The starting design is a 91-residue helical minibinder set against a RanBP2-type domain-containing protein from Pseudomonadota.

Target sequence: MKKLYIANDLIEARLLDSILKSHGLSSVVRNESLQGGIGELPYVEIWPEIWIKNLNDWDAAKELLSGFTKINPEEDWKCSNCQETNPGSFQTCWSCSASIDFQLSD

Starting binder: HSLMELERRIREIMREMGFSEEIVEIFMLAFSLAFRRRRAEMPGESEEESAKYALMSALFFMALFFPQELVEELGRRLYRAYKAWERARRQ

A model of the two together, with the target as the first chain:
């Protein structure tokens, strides 16, 4: 298996793991039990990790990871009809339903 | 009108649309994580703007699980709930 990502906390790790598994990919979370530190304990830099068991899944897992890390290849967009900012993946404005295609006919 | 009230309304909307409790809780975790990170990154930003950013981030996740049309309908409903909540806080 191969390490895909080091998460900042268990919530992030569980979210990415859930996404990968929902797409049928062979993910596992490692170091999950090491996140329960108490405030008086020595600092230890141990973060949860997501690993891919089946390397045939590697390219698909990397593609999902790029979306997960919020490195969005499509920028958020402003609707020319109502000026509201929209998620980059949306094709219609979540405020006024205007299509992104109509933004260019301004 | 606390953030908890917005979160309660988000859960209600997702349940009305037929999302499983598992998906609702994953969405709410993604929203909470994005909100906390945004507050730390942008401490001068209003709580309302941070919540809008968090919704956008969580909806981006949903596009990895669900068809675009469903995610965009969820987005429209959540945006309306957000605006009602935002308006109530500013009155």

Binder helix 2 lies along the target helix carrying I11, E12, L15 and S18. Helix 3 reaches from target I19 and H23 across to W94, and helix 4 covers target E84, F90, T92 and W94. All structures and effects here are predictions from a structural model, plausible but untested by experiment. Each round changes the parent, meaning the best design so far.

Round 1 makes I to Q at position 26 and E to M at position 72. Should the binder carry both, its predicted affinity falls sharply. In the parent, I26 rests on target S18, while E72 lies against target F90 and hydrogen-bonds to target Q91 and T92. Methionine cannot replace those bonds, but the variant has no reliable placement on the target, so neither change can be singled out.

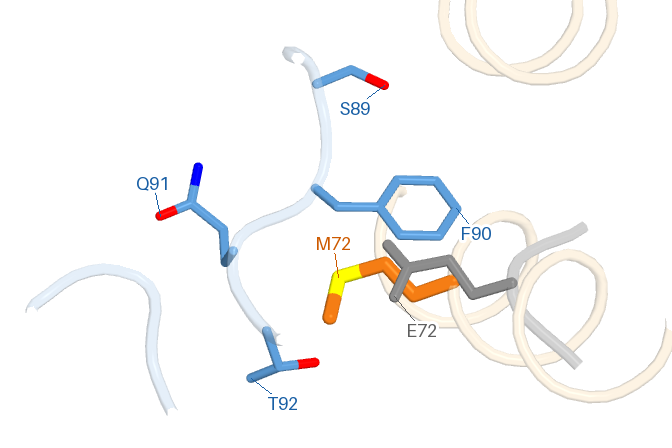
E to M at position 72, with the old side chain gray, the new one orange, and target S89, F90, Q91 and T92 blue. Each close-up shows one of several predicted models, with close polar atoms joined by dashes; a bond that most other predictions lack is treated as absent in the text.

In round 2, after M to R at position 56, the modelled affinity is higher. Arginine keeps methionine's contacts with target D76, T85, P87 and W94, reaches target N86, and forms a salt bridge with that D76. It probably suits the site because its long stem preserves the packing while its tip pairs with the acid. This becomes the parent.

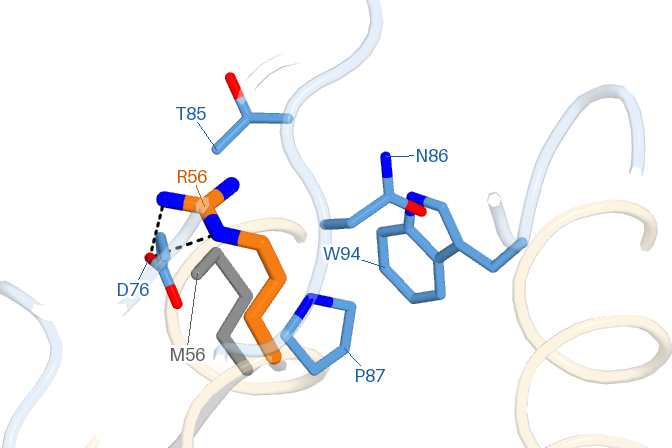
M to R at position 56, with target D76, T85, N86, P87 and W94.

Round 3, F to R at position 60, is predicted to be favorable for binding. The parent's phenylalanine touches target I71, E75, G88 and S89. Arginine stays against target G88, bonds to the backbone of target E74 and pairs with target D76, a plausible match for this acidic loop. The binder also shifts, so the gain may not be purely local. The change is kept.

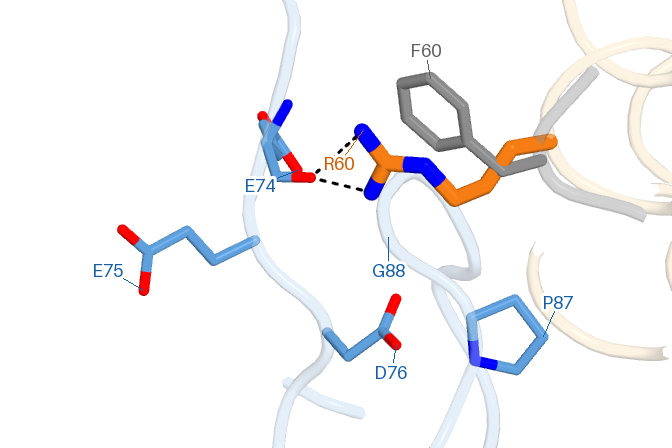
F to R at position 60 near target E74, E75, D76 and G88, with the old binder laid onto the new pose.

Round 4 combines L to K at position 64 with F to L at position 65. If both are made, binding is likely to be poorer. Binder L64 now sits against target E12, and lysine turns that contact into a salt bridge while touching target F68. The smaller L65 retains target L15, L16, I19 and F68 but loses E12. The new charge pair apparently does not cover the cost of the two changes.

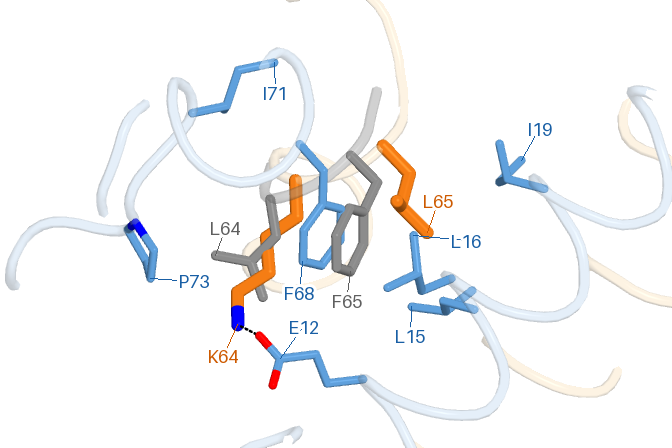
L to K at position 64 and F to L at position 65, with target E12, L15, L16, I19 and F68.

Round 5 pairs E to Q at position 22 with L to K at position 64; relative to the parent, computed binding deteriorates severely. Binder E22 had touched target S18, close to the like charge of target D17, and L64 had touched target E12. Neither replacement holds a stable contact, and binder L29 and A30 come off target I11, suggesting a wider loosening.

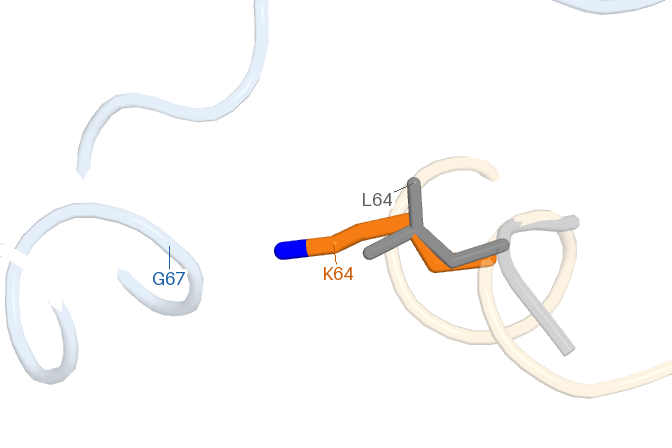
L to K at position 64 near target G67, with the old binder overlaid on the new pose.

Round 6 brings R to M at position 36 and R to V at position 37. With these in the binder, its affinity is expected to drop steeply. Neither position has a lasting target contact before or after, so direct interactions do not explain it. Elsewhere, binder E22, F61 and L64 lose target S18, D9 and E12, respectively.

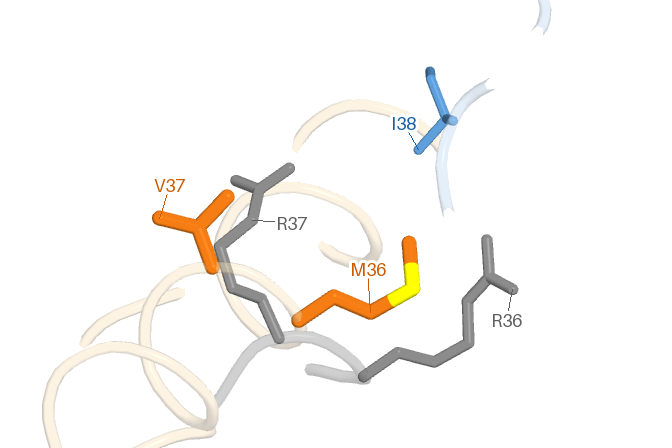
R to M at position 36 and R to V at position 37, with target I38.

In round 7, after E to Q at position 22 alone, predicted affinity is lower. Removing a negative charge near target D17 looks sensible, but the side chain trades target S18 for S22 and the binder moves. Its L29 and A30 again leave target I11, which may outweigh any relief from repulsion.

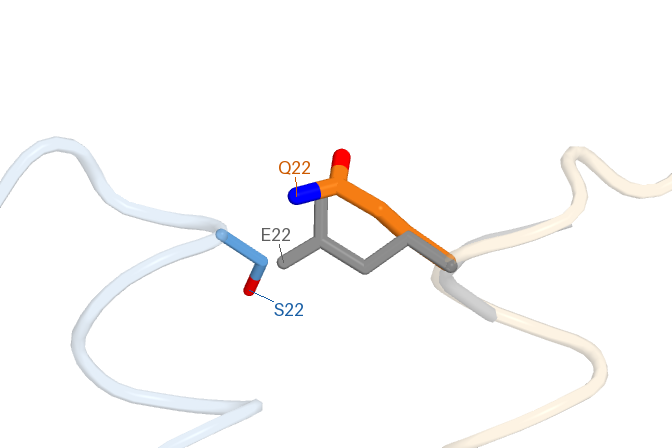
E to Q at position 22 beside target S22, with the old binder laid onto the new pose.

Round 8, L to K at position 64 alone, is unfavorable for modelled binding. Lysine lies against target P73 instead of E12, and binder F61 loses target D9. A likely cost is placing a charge at the interface without a partner.

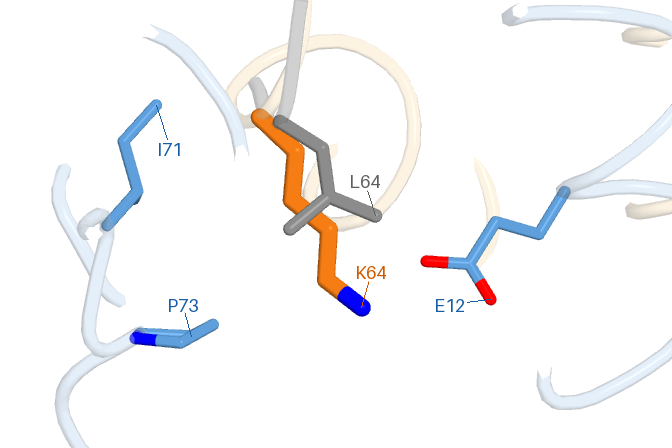
L to K at position 64, with target E12, I71 and P73.

If S to T at position 32 is made, as in round 9, binding is likely to be weaker. Neither residue steadily touches the target, yet binder L64 loses target E12 and binder F66 loses target I19. Branched threonine may disturb the helix, though the contacts do not establish a cause.

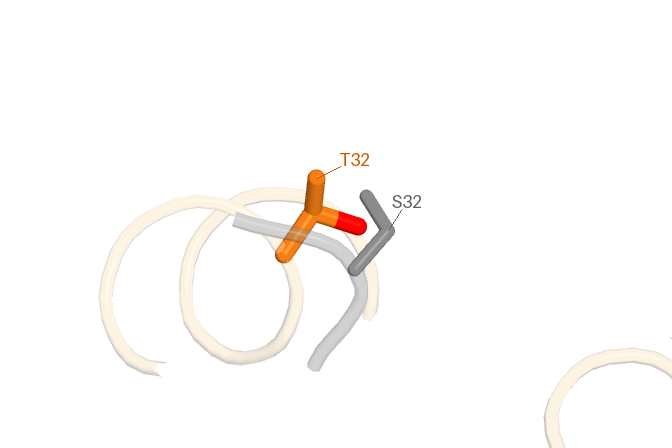
S to T at position 32, with no target residue close enough to draw.

Round 10 makes R to K at position 76 and Y to T at position 79; against the parent, predicted binding deteriorates. Lysine keeps arginine's contact with target W94. Threonine still touches target W94 and S95, but gives up tyrosine's packing and hydrogen bond with target E84. Binder K52 also stops packing there, so a looser hold on that glutamate may be responsible, despite a new bond from binder K83 to target S95.

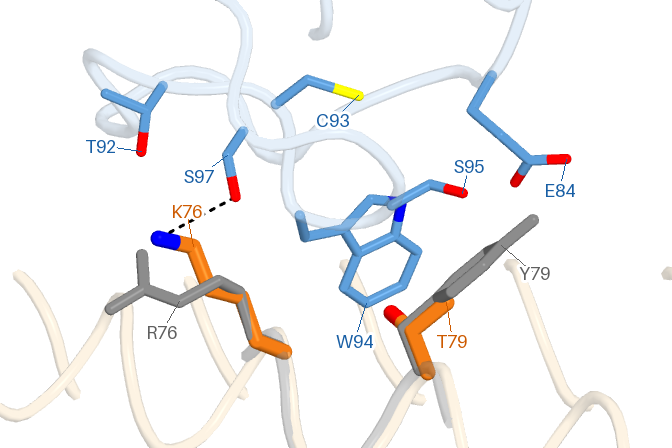
R to K at position 76 and Y to T at position 79, with target E84, W94 and S95.

Round 11 tries R to W at position 76 and Y to W at position 79. Should the binder carry these, its computed affinity holds about steady. Binder W76 only grazes target W94, while W79 covers target E84, W94 and S95 and moves the hydrogen bond from E84 to S95. Together with round 10, this suggests that a large aromatic suits position 79. The parent stays as it is.

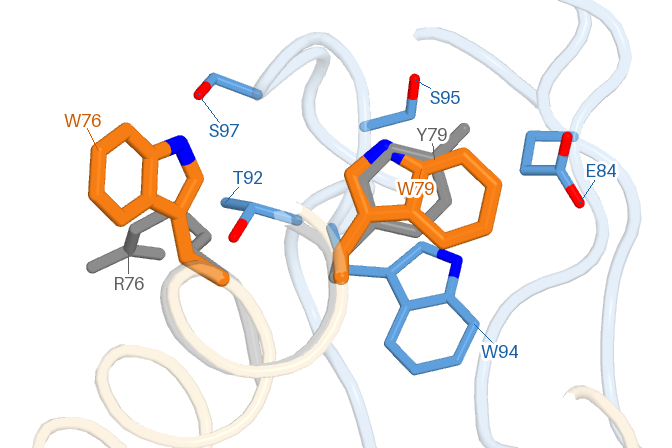
R to W at position 76 and Y to W at position 79, with target E84, W94 and S95.

In round 12, after S to T at position 50 and A to H at position 63, expected affinity is higher. Position 50 has no persistent target contact either way. Alanine scarcely reaches target S89, whereas histidine packs against it and forms a hydrogen bond, making it the likelier contributor, although it is not tested alone. The pose shifts, putting binder E22 on target S22 and binder I26 on target S18 and I19. Both changes carry forward.

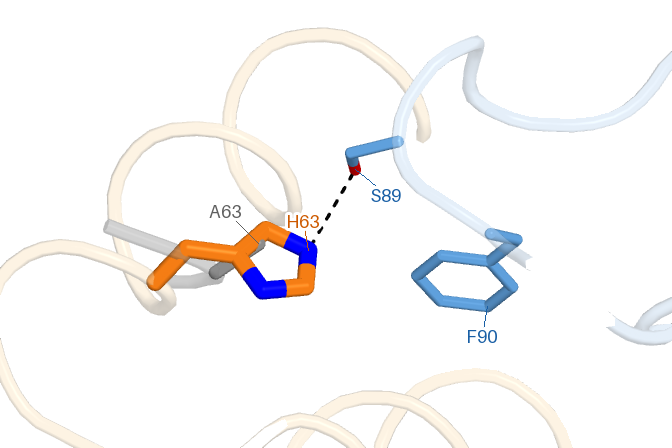
A to H at position 63 near target S89 and F90, with the old binder overlaid on the new pose.

Round 13, G to R at position 75 with R to S at position 76, is predicted to be strongly unfavorable for binding. Glycine just brushes target F90 and W94; arginine lies on that tryptophan and bonds to its backbone and to target S97. Serine, however, loses position 76's contact with target W94, and helix 2 slides off target S18, I19 and S22. Added bulk, lost packing or both could be to blame.

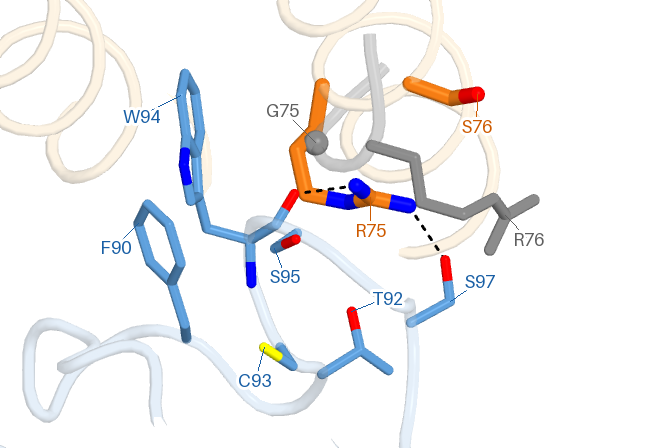
G to R at position 75 and R to S at position 76, with target F90, W94 and S97.

Round 14 applies L to K at position 64 to the current parent. With this change, binding is likely to be much poorer. Here leucine nestles against target I19 and G67, with a backbone hydrogen bond to target H23. Lysine exchanges all that for a salt bridge with target E12 as the binder shifts. In both parents tested, this position seems to prefer the nonpolar side chain.

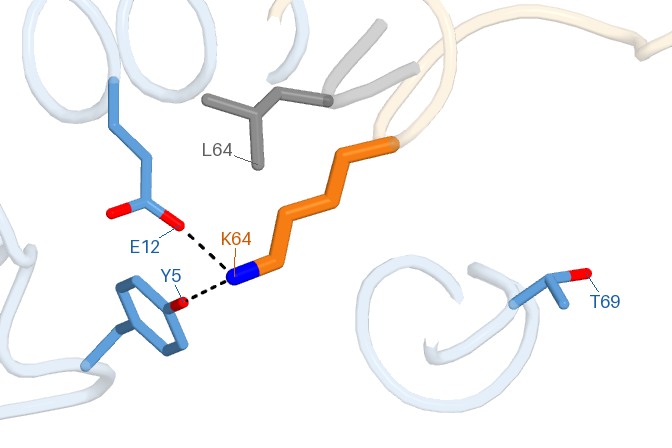
L to K at position 64 with target Y5, E12 and T69, the old binder laid onto the new pose.

Round 15 makes R to D at position 56 and Q to L at position 68; relative to the parent, modelled binding deteriorates greatly. Aspartate sheds arginine's packing and faces target D76 with a like charge. Leucine touches target Q91 but loses glutamine's bond to the backbone of target S89, and binder K52 lets go of target E84 and W94. Harm from the charge reversal would fit round 2, though either change may contribute.

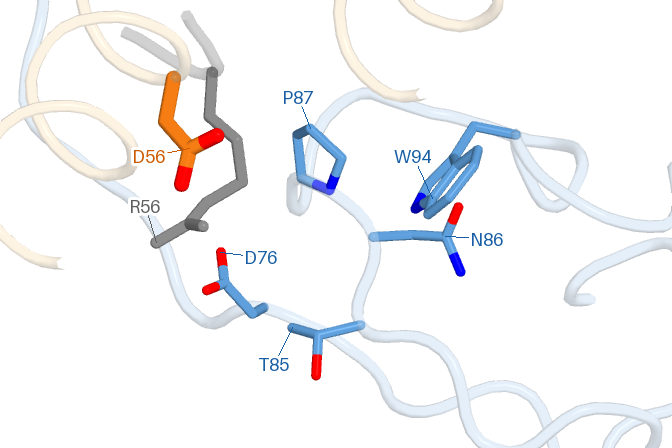
R to D at position 56, with target D76, T85, N86, P87 and W94.

Round 16 brings R to Q at position 11 and R to L at position 60. Should the binder carry both, its predicted affinity rises. Neither residue at position 11 engages the target consistently. Binder R60 had salt bridges with target E75 and D76 and a bond to the backbone of target N72; leucine instead fits against target I71, P73 and S89. Binder R38 and Y53 gain polar contacts with target E74, although binder E41 also nears that acid. Compact packing and these new partners may repay the lost bridges, but the two changes are not separated. Both are kept.

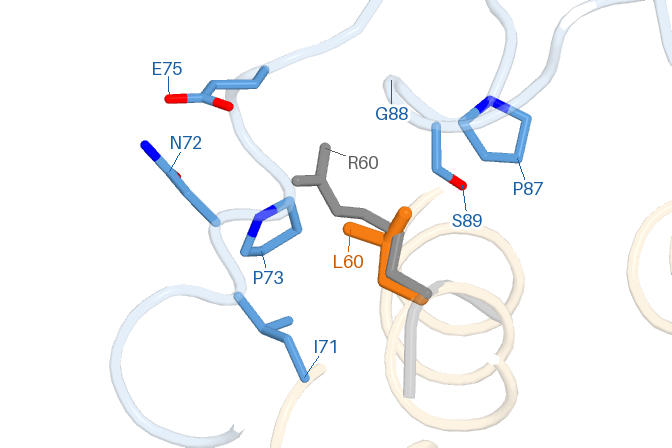
R to L at position 60, with target I71, N72, P73, E75 and S89.

In round 17, after F to R at position 61 and F to Y at position 65, computed affinity is far lower. Binder F61 had filled a nonpolar patch of target L15, F68 and I71; arginine leaves it for target I11 and a salt bridge with target D9. Position 65 keeps target I19 but swaps target S22 and H23 for L15, L16 and F68 as the pose moves. Disrupting this hydrophobic cluster is a plausible cause.

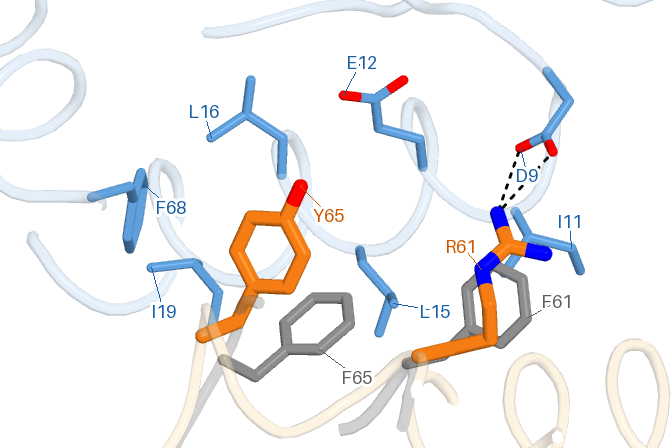
F to R at position 61 and F to Y at position 65 near target D9, I11, L15, I19 and F68, with the old binder laid onto the new pose.

The best design overall comes from round 16 and is predicted to bind far better than the start. It carries Q11, T50, R56, L60 and H63.

Final binder: HSLMELERRIQEIMREMGFSEEIVEIFMLAFSLAFRRRRAEMPGESEEETAKYALRSALLFMHLFFPQELVEELGRRLYRAYKAWERARRQ

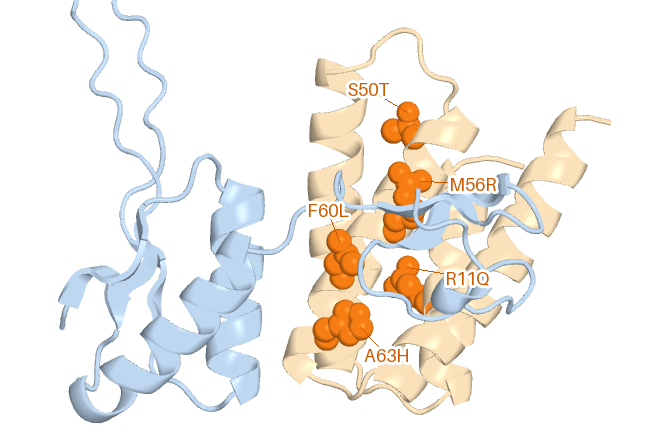
The whole final complex, with the target pale blue, the binder pale orange and side chains that differ from the start as orange spheres.

Against this target, the predictions favor nonpolar packing in two areas. Binder I26, L29, A30, L33, F61, L64 and F65 cover the surface around target I11, L15, I19 and F68. Binder L55, L59 and V71 cover target F90 and W94, next to a large aromatic at position 79. Around these areas, the favored polar contacts are arginine at 56 with target D76, lysine at 52 with target E84, histidine at 63 and glutamine at 68 with target S89, and glutamate at 72 with target Q91 and T92. Of those, only position 56 is tested alone. At position 60, arginine beats phenylalanine, and leucine does better still in a later paired change.

The predictions argue against lysine at 64, glutamine at 22 and threonine at 32. Less directly, the paired changes warn against an acid at 56, a charge at 61, bulk at 75, a small residue at 79, or removing the arginines at 36 and 37. A new salt bridge is favored when it adds to existing packing, as at position 56, and is a poor bet when it pulls a side chain out of the hydrophobic patch around target L15 and I19.